Designing a minibinder against the phosphatase YwlE

The target was YwlE, a low molecular weight protein-tyrosine-phosphatase from Tissierellales, with this sequence: MLKNILFVCTGNTCRSPMADGLFENMIENNKDNYSNISHTSAGIYVFGGERPTDEAIKVMAEEGIDISQYRSKGLTEKMVEDADVVFVMTKNHKNYMRNSYPSASEKIFTLKEYAYGKEDDIIDPFGEGMEVYRKVKEDIKDALEEILQKMRG

The starting binder had 65 residues: GIEELVERMEELVEWAEEHGDKDARKFQRWLRLQLRKQAKKGDEATVERIVEVAERYLRGELPYN

The target's site consisted mostly of loops, bearing T10, G11 and T13, the stretch from I44 to E50 with its aromatic Y45 and F47, and T53, T90, D124, F126 and E128. Helices contributed R15, N92, H93 and Y96. The binder faced this surface with its second and third helices and its tail. All structures and changes in binding described here were computed, not measured.

The first candidate combined K26P and V53I, and was predicted to associate far less readily than the start. Binder K26 had made a salt bridge with target E128 and a hydrogen bond to the D124 backbone, while V53 lay against target Y45 and F47. The variant could not be placed reliably. Proline removed the charge and may have distorted helix 2, but V53I could have shared the blame.

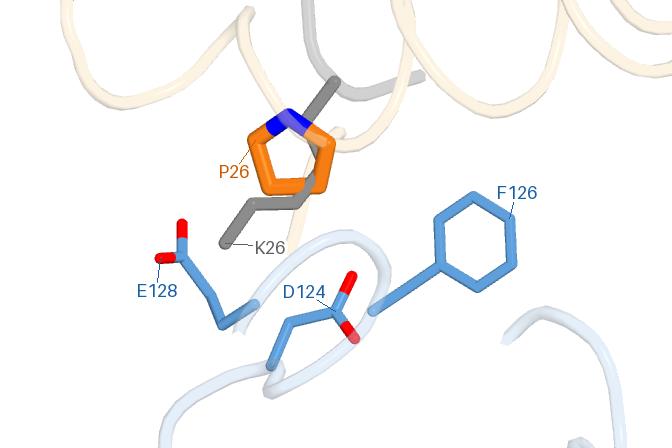
K26P near target D124, F126 and E128, with the old side chain gray, the new one orange and target residues blue. Only one of the repeated predictions is pictured each time, with dashes for its possible hydrogen bonds; a bond that most other predictions lack is treated as absent in the text.

Carrying K26N and N65Q, the binder was expected to be weaker than the start. Asparagine kept none of the lysine's hold on target D124 and E128, and residue 65 exchanged a backbone hydrogen bond to target T90 for glancing contact with T90 and N92. Either loss could have mattered.

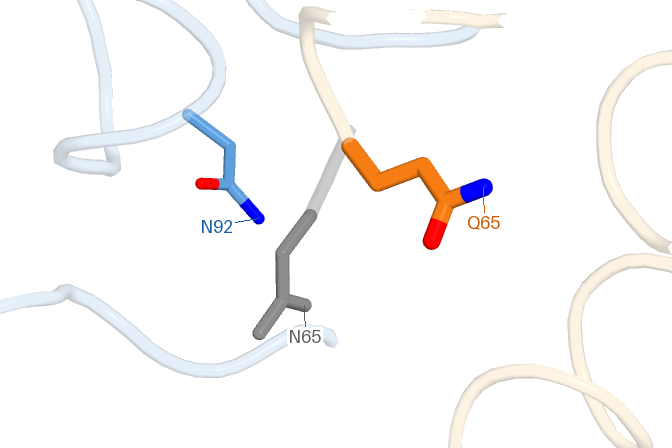
N65Q near target N92, with the old binder superimposed on the new pose.

L62M yielded a binder modelled to grip about as firmly as the start, and was not kept. Methionine rested on target Y45 as leucine had, suggesting that either hydrophobic side chain could cover the ring.

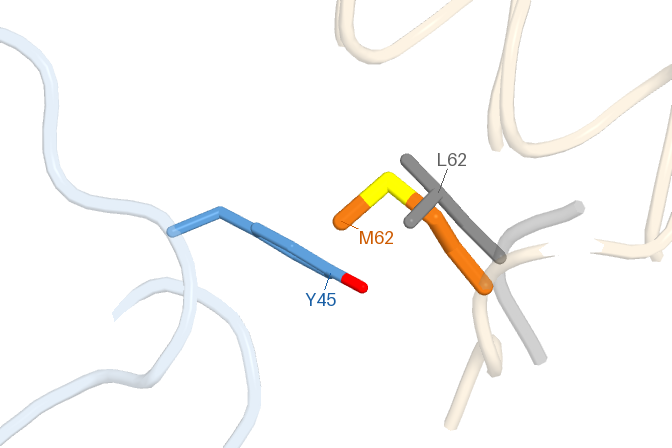
L62M beside target Y45.

In the model, R29Y left the interface about as strong, and it too was set aside. Arginine had only grazed target F126, and tyrosine found no lasting contact. New hydrogen bonds from the binder's tail to target Y45 and D124 brought no evident benefit.

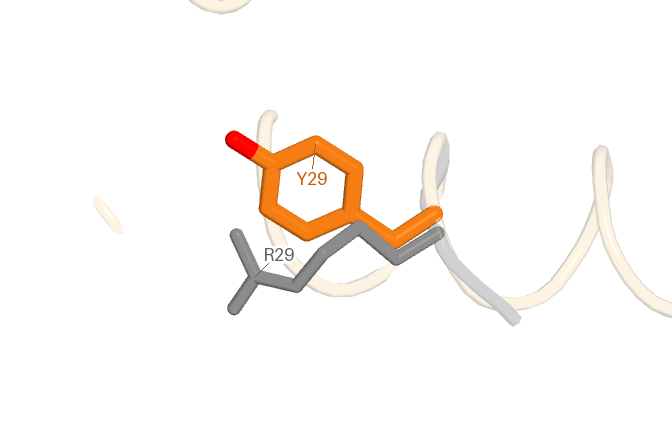
R29Y, with no target residue near enough to draw.

With F27Y and I50V, the predicted interaction lost strength against the start. Binder F27 had leaned on target Y45, whereas tyrosine had no steady partner; valine preserved the contact with target F47. That pointed toward the added hydroxyl, although the edits were not separated.

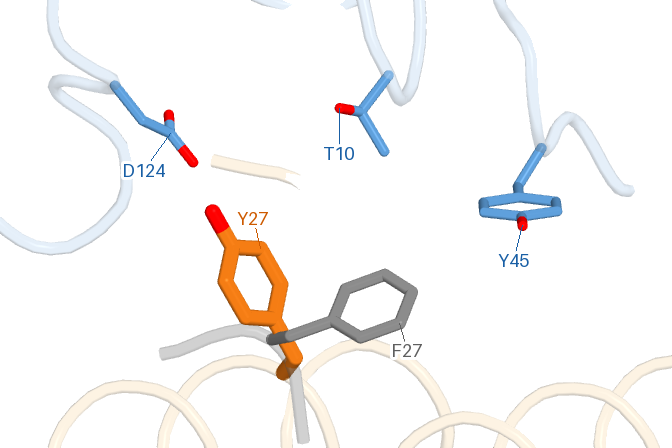
F27Y among target T10, Y45 and D124.

The I50E variant was computed to associate far less readily than the start. Isoleucine had sat against target F47, and with glutamate no convincing arrangement emerged. Burying a carboxylate beside a phenyl ring probably cost hydration without offering anything in return.

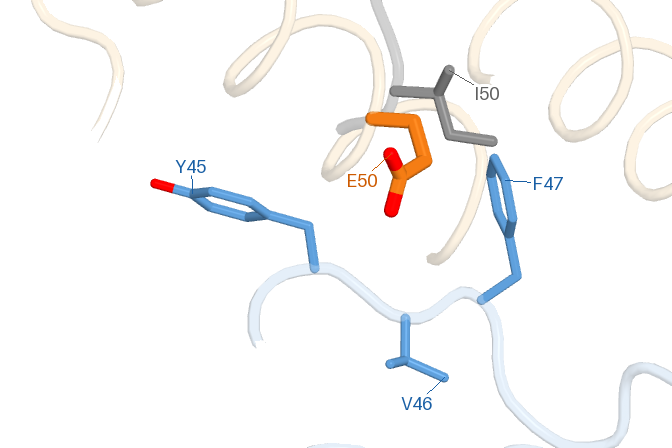
I50E near target Y45, V46 and F47.

With F27K, the binder was predicted to be weaker than the start. Lysine gave up the packing on target Y45 and merely brushed T10 and D124. Binder Y57 now met target Y45, but apparently could not make up for the missing ring.

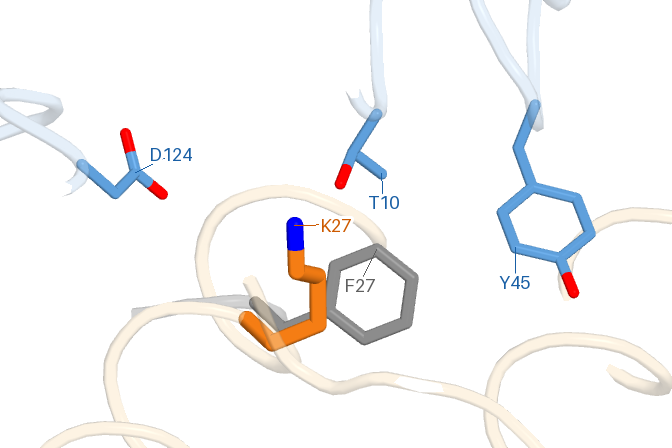
F27K among target T10, Y45 and D124.

W30M and Q34H together gave a looser modelled grip than the start. Tryptophan had spanned target G11, Y45, F47 and F126, but methionine reached only F126. Histidine retained the glutamine's contact with target F47 and added E50, so losing the broad indole seemed the likelier cause.

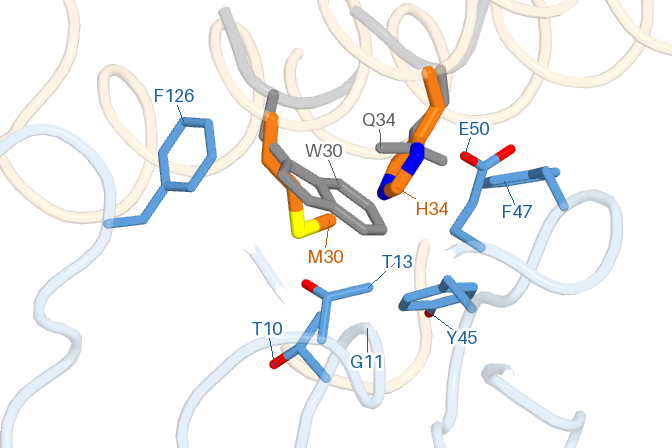
W30M and Q34H with target T10, G11, T13, Y45, F47, E50 and F126.

By the model's account, R29M left the strength of the interface essentially unchanged, so the start remained the best design so far. Methionine skimmed target F126 just as arginine had, as befitted a peripheral position. Binder W30 also gained a hydrogen bond to target T13.

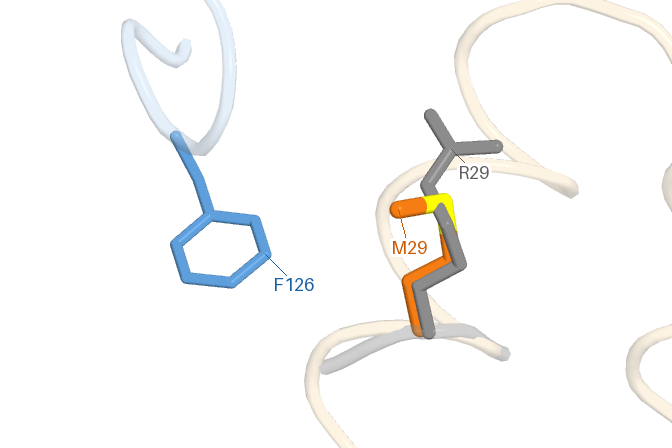
R29M beside target F126.

With Q34P, the predicted interaction gained strength, and this became the best design so far. Glutamine had touched target F47; proline fitted against both F47 and E50. Proline usually strains a helix, but here its compact ring may have suited the close approach of the target loop. The bond from binder W30 to target T13 appeared again, though it had not been enough to help R29M.

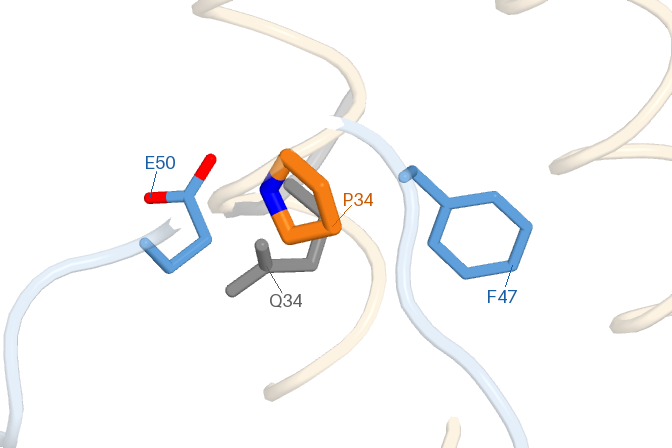
Q34P beside target F47 and E50.

Adding K22H and W30L produced a candidate expected to associate far less readily than the Q34P design. Binder K22 had formed a salt bridge with target E128, and W30 had nestled against G11, T13 and F126. No dependable pose remained. Leucine lacked the indole's reach and hydrogen bond donor, a plausible cause, though K22H may have contributed.

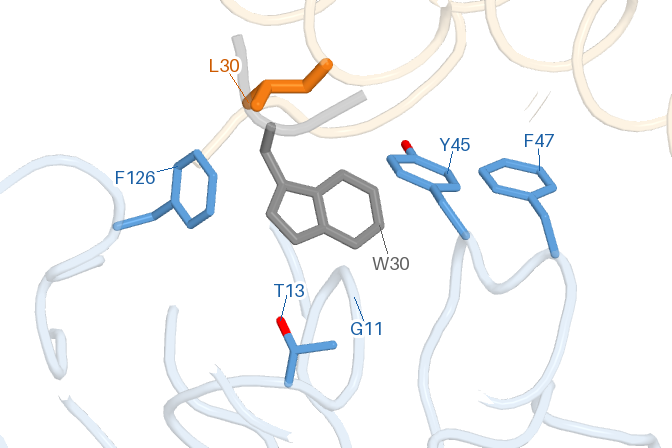
W30L among target G11, T13, Y45, F47 and F126.

Carrying K22E and Y64R, the binder was predicted to be far stronger than the Q34P design, and both edits were kept. Binder Y64, by then lying on target T10 and hydrogen bonding to D124, gave way to an arginine against target N92. At position 22, the salt bridge to target E128 became a close meeting of like charges. That would ordinarily be unfavorable, and these contacts did not explain the gain.

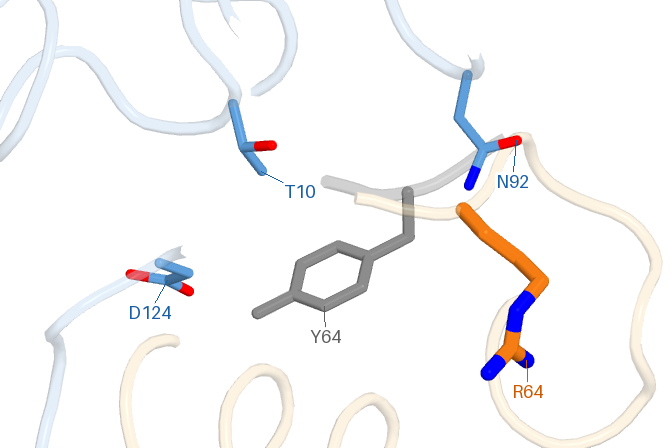
Y64R with target T10, N92 and D124.

L31Q and L62K yielded a binder computed to grip far less firmly than the best design so far. The leucines had covered target F47 and Y45 respectively, and without them the binder's placement became uncertain. Polar side chains were presumably poor partners for those rings, though neither edit was tested alone.

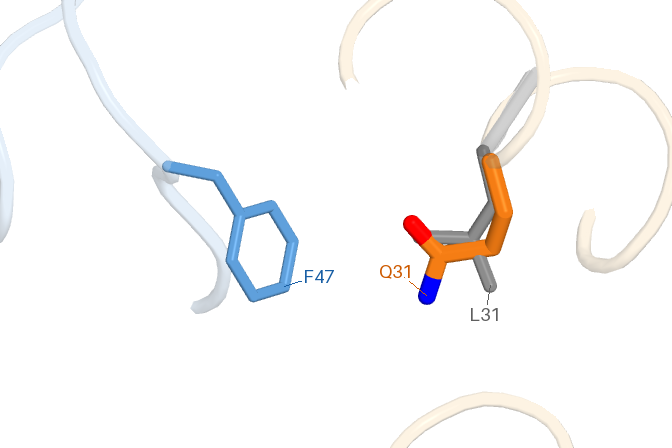
L31Q near target F47, with the variant superimposed on the earlier design's pose.

In the model, I50R greatly weakened the interface. Isoleucine's packing on target F47 again gave way to no credible pose. Since both charges had now fared badly, the position seemed to need a nonpolar side chain.

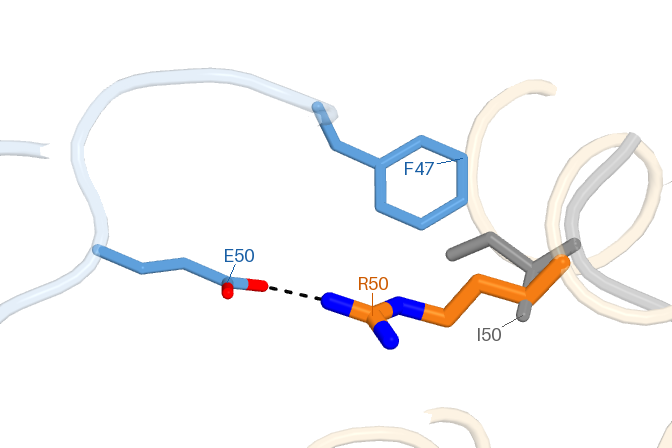
I50R near target F47 and E50.

With L31I and P34Y, the predicted interaction lost much strength against the best design so far. Isoleucine still met target F47, but tyrosine kept only the E50 contact. Binder W30 left target T13, K37 lost its bond to the G49 backbone, and Q38 switched from the F47 backbone to E50. The bulky tyrosine may have displaced helix 2, although L31I could also have altered the fit.

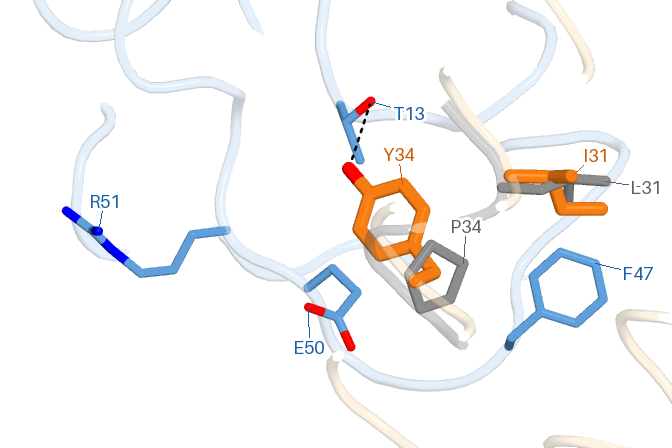
P34Y and L31I with target T13, F47, E50 and R51.

The K37H variant was predicted to associate more readily and became the best design so far. Lysine had hydrogen bonded to the backbone of target G48 and G49; histidine instead lay against E50 and hydrogen bonded to it. A less flexible side chain offering both kinds of contact may have helped, as may the new packing of binder Y57 on target Y45.

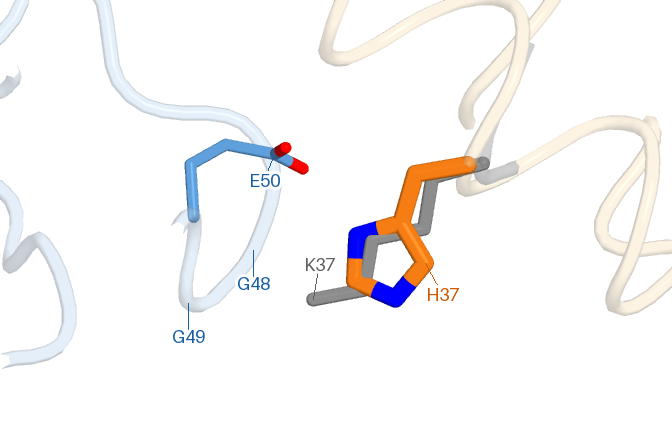
K37H beside target G48, G49 and E50.

Carrying Y57E, the binder was expected to be weaker than the K37H design. Glutamate abandoned target Y45, and binder P63 also lost its packing and backbone hydrogen bond there. A new bond from binder N65 to target H93 apparently did not repay uncovering the ring.

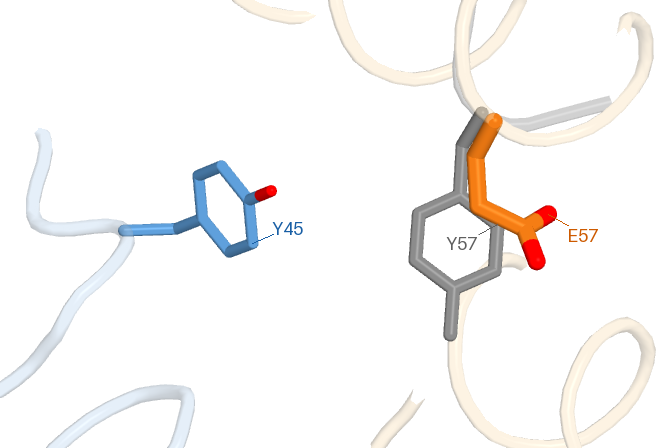
Y57E beside target Y45.

The reversal E22K gave a looser computed grip than the K37H design. It removed the like-charge pairing with target E128, but lysine found no stable partner, and binder Y57 slipped off target Y45. Glutamate was therefore favored in this background, perhaps indirectly, since its own contacts offered no reason.

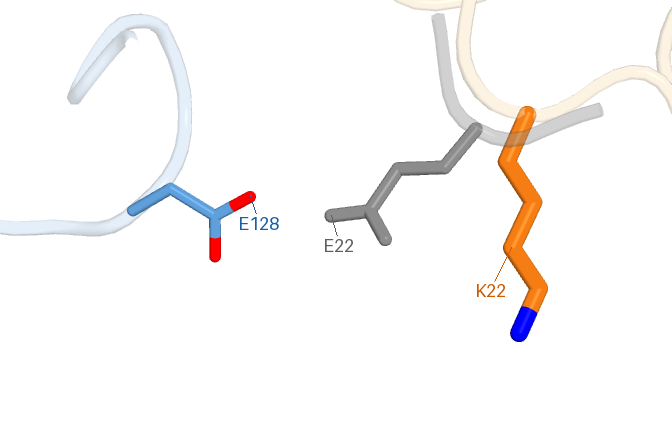
E22K near target E128.

The model indicated that R64N greatly weakened the interface relative to the K37H design. Asparagine scarcely reached target N92, where arginine had rested, and binder Y57 and P63 both lost hold of target Y45, although N65 gained a bond to H93. The long arginine may have positioned the whole tail.

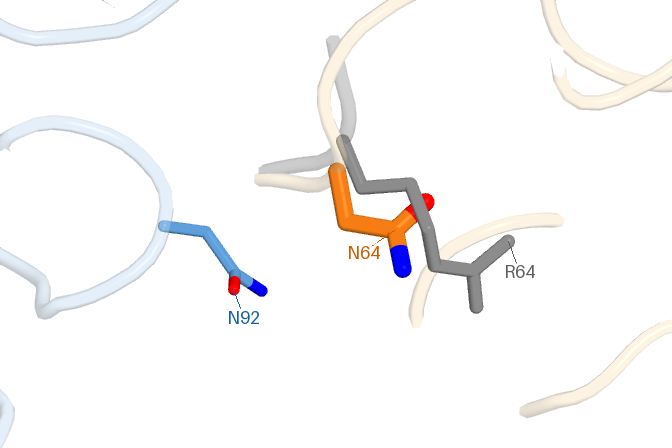
R64N beside target N92.

The best design overall carried K22E, Q34P, K37H and Y64R, and was predicted to bind far better than the start, with a confidently modelled interface: GIEELVERMEELVEWAEEHGDEDARKFQRWLRLPLRHQAKKGDEATVERIVEVAERYLRGELPRN

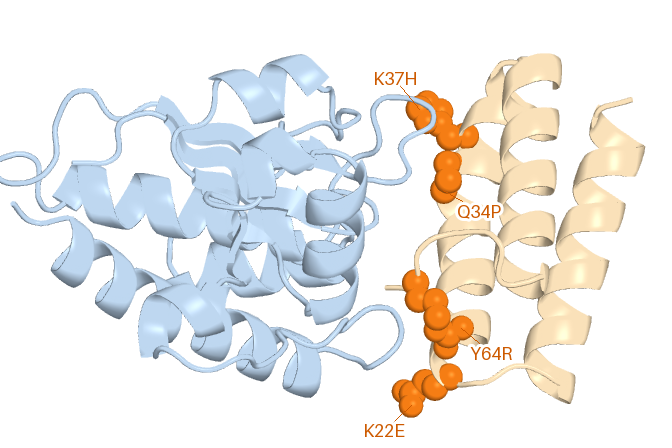
The final complex, with the target pale blue, the binder pale orange and side chains differing from the start as orange spheres.

Taken together, the predictions favored a binder that surrounded target Y45 and F47 with hydrophobic and aromatic side chains: F27, Y57 and leucine or methionine at 62 on Y45, L31 and I50 on F47, and V53 on both. They favored a broad tryptophan at binder position 30, reaching from target T13 to F126, and lysine at 26 beside target D124 and E128, though the evidence for 26, 30, 31 and 53 came only from paired edits. The binder did best with compact proline at 34 and histidine at 37 against target E50, a long arginine at 64 against target N92, and, for unclear reasons, glutamate at 22, while position 29 tolerated both replacements tried. The predictions disfavored charged side chains at binder positions 27, 50 and 57 and, less certainly, polar ones at 31 and 62, a smaller one at 30 or a bulky one at 34.